# Side-chain changes in a minibinder against a colicin immunity protein

The target was a colicin immunity protein from Gammaproteobacteria, or possibly one domain of it.

Target sequence: MSIDKLRVYTNPNEFFTLGGSVIMKLTPQAAIGVCEIATNKNLVISRIEGFIWHCNTGKFEARLDAIWDGLVNPGNDLEKVEKNNKEAIENIKEDEKNGHNVFIITIAKKR

Starting binder sequence: RRIIRVEFSPPPGRKFEIKAYDDEGNEVEVDADKPPRVLTKQQISHLLIAFRLARLRFDGGDVDDDDAEQFIRFLIQ

The two are predicted to dock like this:
Amino acid sequence: MSIDKLRVYTNPNEFFTLGGSVIMKLTPQAAIGVCEIATNKNLVISRIEGFIWHCNTGKFEARLDAIWDGLVNPGNDLEKVEKNNKEAIENIKEDEKNGHNVFIITIAKKR
Amino acid sequence: RRIIRVEFSPPPGRKFEIKAYDDEGNEVEVDADKPPRVLTKQQISHLLIAFRLARLRFDGGDVDDDDAEQFIRFLIQ
């Protein structure tokens, strides 16, 4: 019942059941699903980091423009959370178009 | 020189290779004896995560401690 560090997860529900914030590697579709589920749970996406795994060569690539920072503490404003997490989804889609296929998501800590 | 991407290559013969590139595609030398690059804290954190992920991915391969130390020194001013 712990996160497999070598696995890129495809099921966004596992992000929430295993505590994937900061740790879990996600496919693009799973990362989008995490953002959608986070909105339904009134959870704020505070950072998304994209990476490129080059399957043909085995190379791993990090780009400095694949870091997205969201809100940290929106309070209880559901509209701000929804808008923030929609922007997170748009960021994932843009990075996917640029070849990013591994994502790490950080959920803002509740206070 | 403004670094835009860093590439981690799996080792032939277990030598972990790290290359950094600017926005024109030119390789930027990663050397602890050079002046530090201007990177934000979030950029440094992102590259450290990438380094950890690459190291984990290349499991069983030895990472040359000097190369890893040089990369860390480059990131941490």
């Amino acid at each position: 019942m712990s996160i497999d560090k070598l696995r890129v997860y495809t099921n966004p529900n596992e992000f929430f059941t295993l505590g994937g914030s900061v740790i879990m590697k996600l496919t693009p579709q799973a990362a989008i699903g995490v953002c959608e589920i986070a909105t339904n749970k009134n959870l704020v996406i505070s950072r998304i980091e994209g990476f490129i795994w080059h399957c043909n060569t085995g190379k791993f690539e990090a780009r400095l423009d694949a870091i997205w920072d969201g809100l940290v503490n929106p309070g209880n404003d559901l509209e701000k959370v929804e808008k923030n997490n929609k922007e997170a989804i748009e960021n994932i889609k843009e990075d996917e178009k640029n070849g990013h296929n591994v994502f790490i998501i950080t959920i803002a800590k509740k206070r | 020189r403004r670094i835009i991407r860093v590439e981690f290559s799996p080792p032939p013969g277990r030598k972990f290779e790290i290359k950094a590139y600017d926005d024109e595609g030119n390789e930027v030398e990663v050397d602890a004896d050079k002046p530090p690059r201007v990177l934000t804290k979030q950029q440094i954190s992102h590259l450290l995560i990438a380094f950890r992920l690459a190291r984990l991915r290349f499991d069983g391969g030895d990472v040359d401690d000097d190369d890893a130390e040089q990369f860390i020194r480059f990131l941490i001013q």

All structures and binding outcomes here were computed, and none was tested by experiment.

## 1. Candidate F8A

The F8A variant was predicted to bind far more loosely than the running best, here the starting design. F8, in the binder's first strand, had formed a backbone hydrogen bond with target F60 and also lain against that residue. The variant could not be placed reliably on the target. Alanine can still pair through its backbone, so the missing ring was the likely cause, whether it served the interface or the binder's own fold.

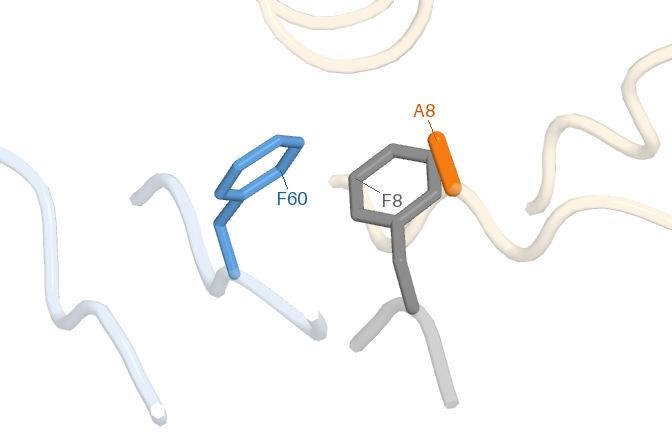
Binder change F8A beside target F60, with the old side chain gray, the new one orange and target residues blue. Dashes in these pictures mark polar contacts in a single prediction; the text counts only contacts that most of the models share.

## 2. Candidate I4W, I49V, A50V

The binder was modified through I4W, I49V and A50V, and its predicted affinity fell. In the strand, W4 kept isoleucine's backbone bond to target L64 and its contact with target D65. In the first helix, V49 retained target F51 and added I104, while V50 exchanged F51 for target F60, E61 and A62. Binder L47 gained target A62, but binder L53 lost F51. The helix may have settled differently around the bulkier V50, although the changes were not separated.

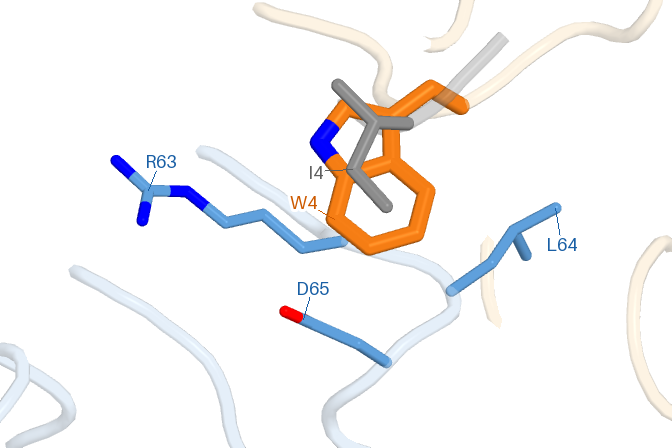
Binder change I4W with target R63, L64 and D65.

## 3. Candidate L53W, A54D, L56E

Together, L53W, A54D and L56E appeared to hurt predicted binding severely. Along the first helix, L53 had rested against target K25, F51 and F60, A54 had only grazed target F60, and L56 had met target K5 and L6. No dependable binding mode emerged. A large indole and new carboxylates may have suited this mostly nonpolar surface poorly, but no single change could be blamed.

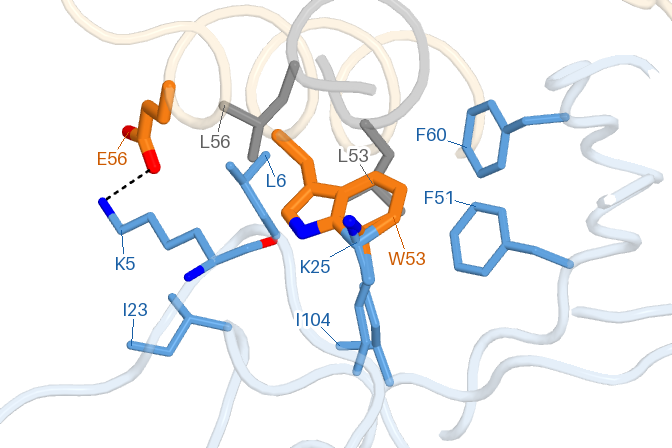
Binder changes L53W and L56E with target K5, L6, K25, F51 and F60.

## 4. Candidate A54L

With A54L, modelled binding came out weaker than for the running best. Leucine made full contact with target F60, which alanine had scarcely reached, but binder L56 lost touch with target L6. The larger side chain may have propped this end of the helix away from the target, offsetting the added hydrophobic contact.

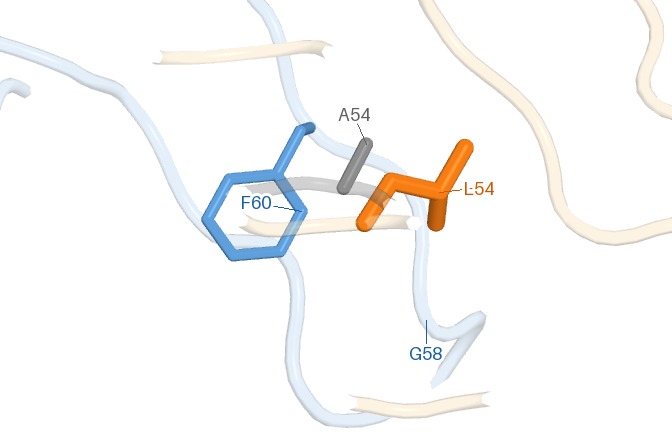
Binder change A54L with target G58 and F60.

## 5. Candidate F58L

Under F58L, interaction with the target was predicted to be disfavoured. F58, in the first helix, had leaned on target W53, whereas leucine found no lasting partner. A new contact between binder E7 and target E61 brought like charges together. The smaller side chain probably lacked the reach and flat face that suit a tryptophan neighbour.

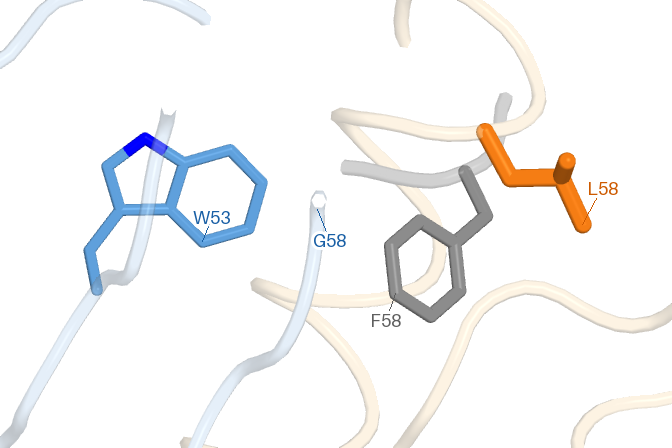
Binder change F58L with target W53 and G58.

## 6. Candidate H46Y, L47S, A50K

The variant carrying H46Y, L47S and A50K was predicted to be a far looser binder than the running best. H46, in the first helix, had hydrogen-bonded to target E49 and the backbone of target G50 and R63, while nestling against F51 and I67. Binder L47 had contacted target L64, and binder A50 target F51. The variant's position on the target was left uncertain. Tyrosine cannot reproduce histidine's bonding geometry, serine offers little nonpolar surface, and lysine is long and charged, so any of them could have contributed.

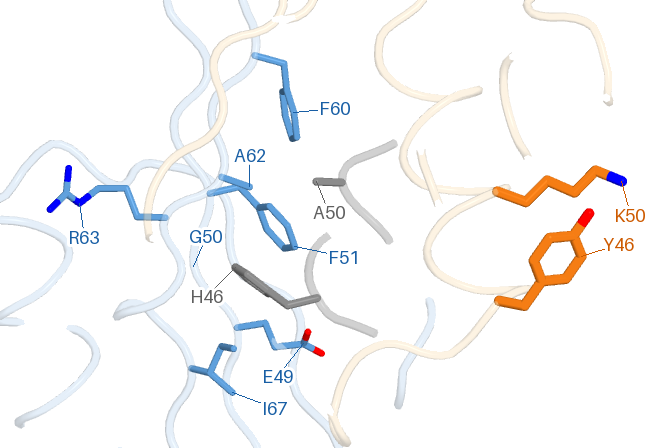
Binder changes H46Y and A50K, overlaid on the earlier design's pose, with target E49, G50, F51, R63 and I67.

## 7. Candidate I3F

The binder was altered through I3F, and its computed affinity fell sharply. I3, in the loop just before the first strand, had touched target L64, as had binder Q43 and L47. With phenylalanine, no reliable complex was obtained. A rigid ring may have fitted poorly in this cluster, though the single original contact did not explain so large an effect.

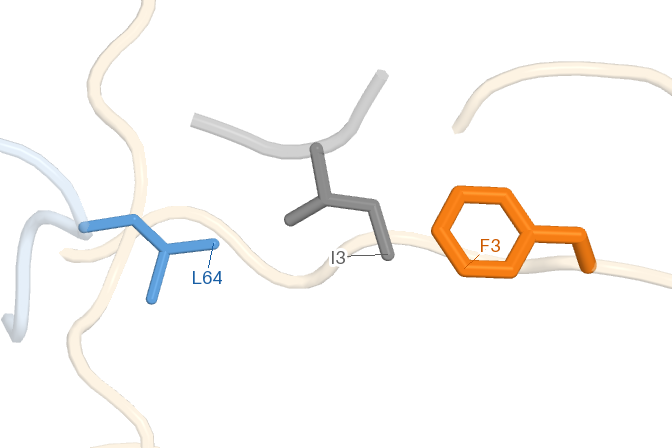
Binder change I3F, overlaid on the earlier design's pose, beside target L64.

## 8. Candidate I49T

I49T seemed to help predicted binding. Threonine kept isoleucine's contact with target F51 and also met target E49, forming a hydrogen bond with it. Nearby in the helix, binder S45 gained a hydrogen bond to target R47, and binder H46 gained one to the backbone of target A66. In the strand, binder I4 lost target D65, and binder R5 was relieved of a close like-charge pairing with target R63.

Threonine plausibly suited this boundary between an aromatic ring and a carboxylate because it offers both a methyl and a hydroxyl group. I49T was carried forward in the new running best.

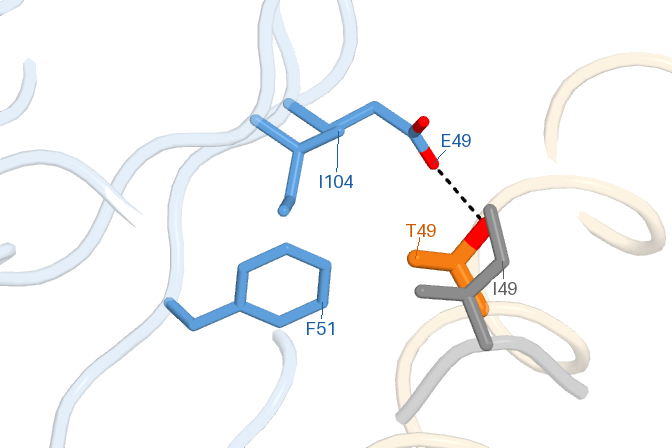
Binder change I49T with target E49, F51 and I104.

## 9. Candidate I4V, A50L, A54Q

With I4V, A50L and A54Q, predicted binding came out much weaker than for the running best. V4 preserved the backbone bond to target L64. L50 extended beyond target F51 to F60, E61 and A62, and Q54 bonded to the backbone of target G58 and F60. However, binder F8 no longer lay against F60, and binder E7 shifted its packing from target K59 to E61. The enlarged helix residues may have crowded the neighbouring strand, although their effects were not isolated.

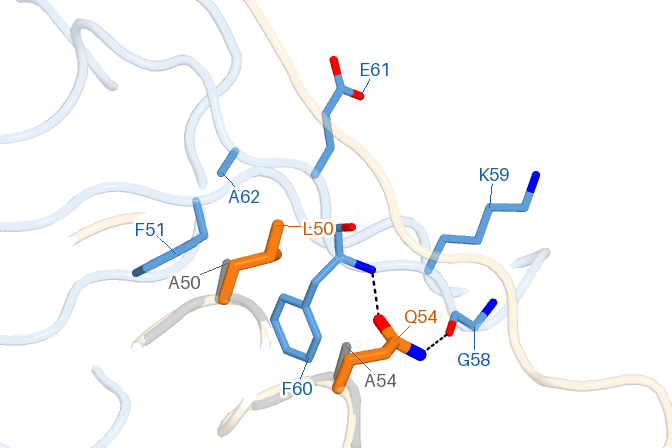
Binder changes A50L and A54Q with target F51, G58, F60, E61 and A62.

## 10. Candidate F8A

Under F8A, now made in the binder containing T49, interaction with the target was predicted to be strongly disfavoured. F8 had still paired with and rested against target F60, and its replacement again left no trustworthy complex. The gain from T49 evidently could not compensate for removing this ring.

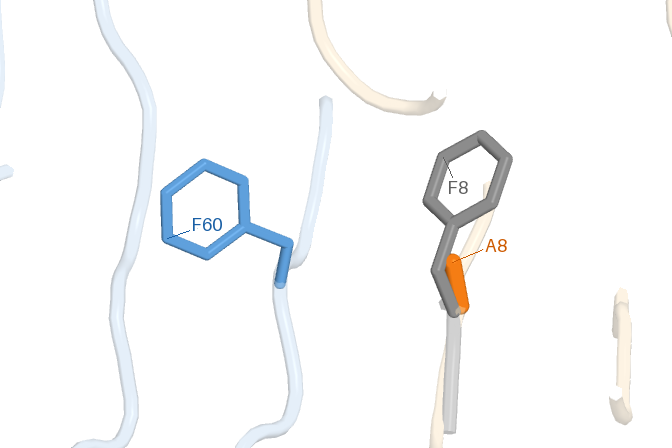
Binder change F8A beside target F60.

## 11. Candidate F8A, Q42R, R57Q

The combination of F8A, Q42R and R57Q was expected to bind far more loosely than the running best. A8 kept only the backbone bond to target F60. In the helix, R42 stayed against target I67 and replaced glutamine's hydrogen bond to target D69 with a salt bridge, but approached the like-charged target R47. Q57 retained arginine's contact with target W53, reached target F60 and bonded to the backbone of target L6.

Binder A54 also gained F60, while binder S45 and H46 lost their bonds to target R47 and A66, respectively. Given its record when made alone, F8A was the likeliest liability.

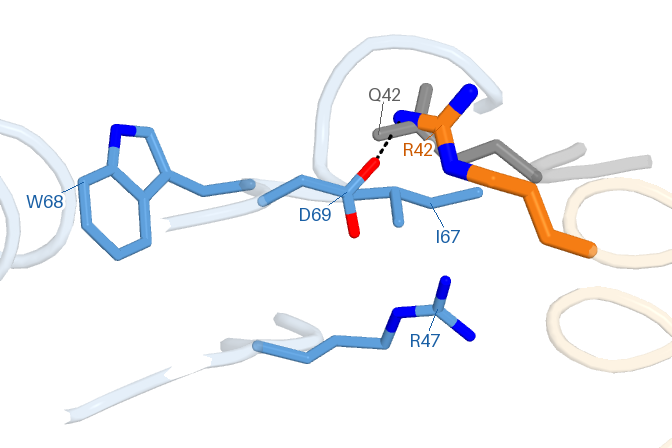
Binder change Q42R with target R47, I67 and D69.

## 12. Candidate V6S, F8I, Q42T

The binder was modified through V6S, F8I and Q42T, and its predicted affinity dropped steeply. Binder V6 and F8 had paired with the backbone of target A62 and F60, and binder Q42 had engaged target I67 and D69. No convincing arrangement was found. Serine favours strands less than valine, isoleucine lacks an aromatic ring, and threonine has less reach than glutamine, but these possible costs could not be told apart.

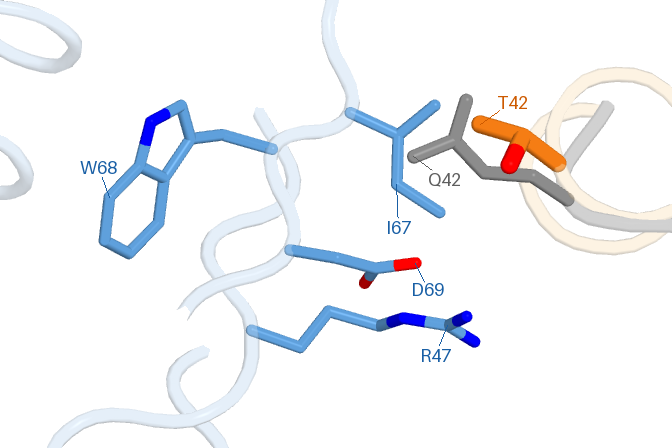
Binder change Q42T, overlaid on the earlier design's pose, with target R47, I67 and D69.

## 13. Candidate E7H, H46Y, L53D

E7H, H46Y and L53D together seemed very harmful to predicted binding. In the strand, E7 had formed a salt bridge with target K59. In the helix, H46 had bonded to target E49 and the backbone of target G50, R63 and A66, and L53 had contacted target K25, F51 and F60. The variant could not be positioned with any certainty. Losing the salt bridge, disrupting the histidine network and placing a charge against aromatic rings were all plausible causes.

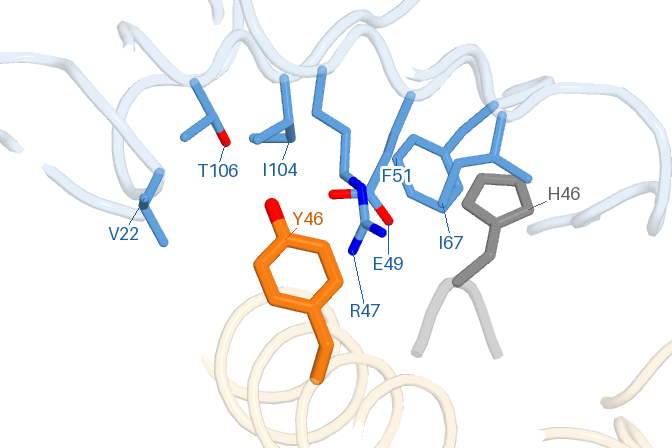
Binder change H46Y, overlaid on the earlier design's pose, with target R47, E49, F51 and I67.

## 14. Candidate Q42R, L56D, I76S

With Q42R, L56D and I76S, computed binding came out about equal to that of the running best. R42 formed a salt bridge with target D69 and bonded to the backbone of target I67. D56 kept target K5, whose charge it complements, but lost leucine's contact with target L6. Position 76, in the binder's second helix, had no persistent target partner with either side chain. Binder R52 gained a bond to the backbone of target V22. Gains and losses may have cancelled, and the changes were not retained.

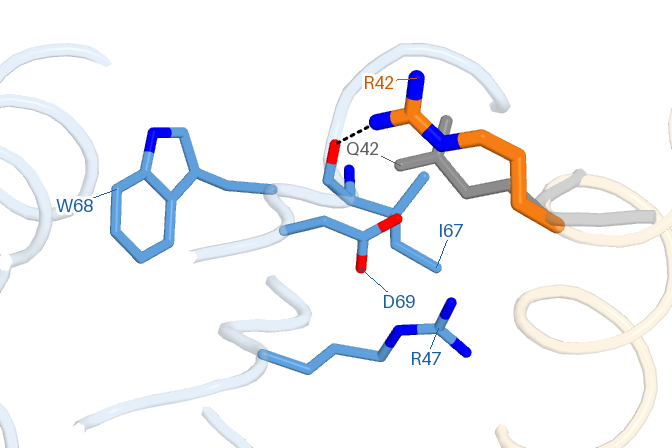
Binder change Q42R with target R47, I67 and D69.

## 15. Candidate R5D

Under R5D, interaction with the target was computed to be disfavoured. R5, in the binder strand, had formed a salt bridge with target E61 and lain alongside target R63. Aspartate lost both and placed its negative charge next to E61. Repulsion in place of attraction probably explained the decline, despite a new bond from binder R52 to the backbone of target V22.

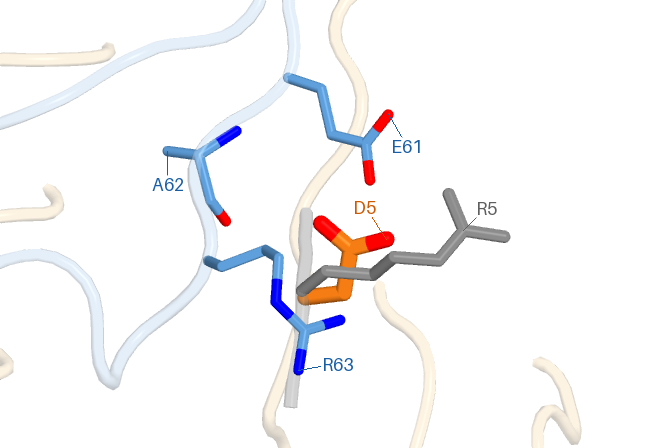
Binder change R5D with target E61, A62 and R63.

## 16. Candidate Q42I, A50L, A54I

The variant with Q42I, A50L and A54I was predicted to bind much more loosely than the running best. I42 kept target I67 but gave up the hydrogen bond to target D69. L50 spread from target F51 to F60 and A62, and I54 pressed against F60. Meanwhile, binder F8 lost its packing with F60, and binder E7 lost its salt bridge to target K59. As in candidate 9, bulk at binder positions 50 and 54 may have disturbed the strand, with the lost D69 bond a possible further cost.

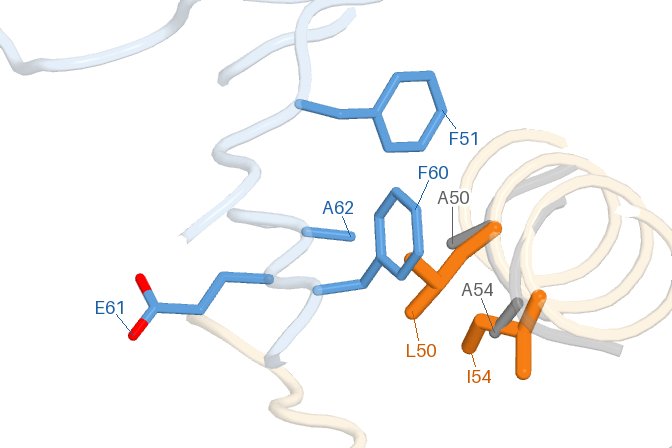
Binder changes A50L and A54I with target F51, F60, E61 and A62.

## 17. Candidate I4V, Q42R, R57Q

The binder was modified through I4V, Q42R and R57Q, and its predicted affinity rose. V4 maintained the backbone bond to target L64. R42 formed a salt bridge with target D69 and bonded to the backbone of target I67, despite lying near target R47. Q57 kept target W53, added target L6 and F60, and bonded to the L6 backbone. Binder A54 gained F60 and binder E7 gained target E61, while binder S45 and H46 lost their bonds to target R47 and A66, respectively.

Binder F8 lost its packing with F60 but kept the backbone bond. Candidate 11, which shared R42 and Q57 but had A8 and I4, had fared far worse, suggesting that the ring mattered beyond that contact, perhaps by supporting the fold. The new bonds at positions 42 and 57 plausibly contributed here, but no change was isolated. All three were carried forward.

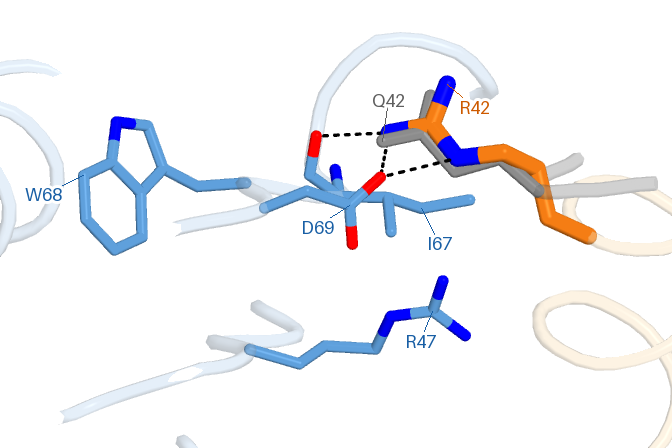
Binder change Q42R with target R47, I67 and D69.

## Final design and the target's preferences

The best design overall carried I4V, Q42R, I49T and R57Q. It had a confidently modelled interface and was predicted to bind far better than the starting design.

Final binder sequence: RRIVRVEFSPPPGRKFEIKAYDDEGNEVEVDADKPPRVLTKRQISHLLTAFRLARLQFDGGDVDDDDAEQFIRFLIQ

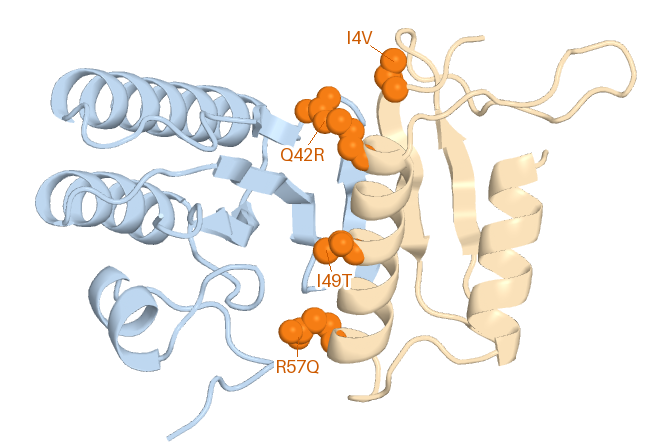
The whole final complex, with the target pale blue, the binder pale orange and side chains that differ from the start shown as orange spheres.

The predictions favoured a binder strand pairing through positions 4, 6 and 8 with the backbone of target L64, A62 and F60. Along that edge, they favoured phenylalanine at 8, isoleucine at 3 beside target L64, and a positive charge at 5 opposite target E61. The salt bridge from binder E7 to target K59 was retained, though never tested alone.

In the binder helix, the preferred design had histidine at 46 bonding to target E49 and nearby backbone, and leucine at 53 against target F51 and F60, although both were varied only in combinations. Threonine was preferred to isoleucine at 49, but its hydrogen bond to target E49 did not persist in the final model. Likewise, phenylalanine was preferred to leucine at 58 without remaining in the final interface. Arginine at 42 facing target D69 and glutamine at 57 reaching the target L6 backbone were supported only jointly, alongside valine at 4.

The predictions argued against alanine at binder position 8, phenylalanine at 3 and aspartate at 5. Every candidate that enlarged binder A50 or A54 also fared worse, even when it added contacts, so small side chains appeared best suited to the surface around target F51 and F60.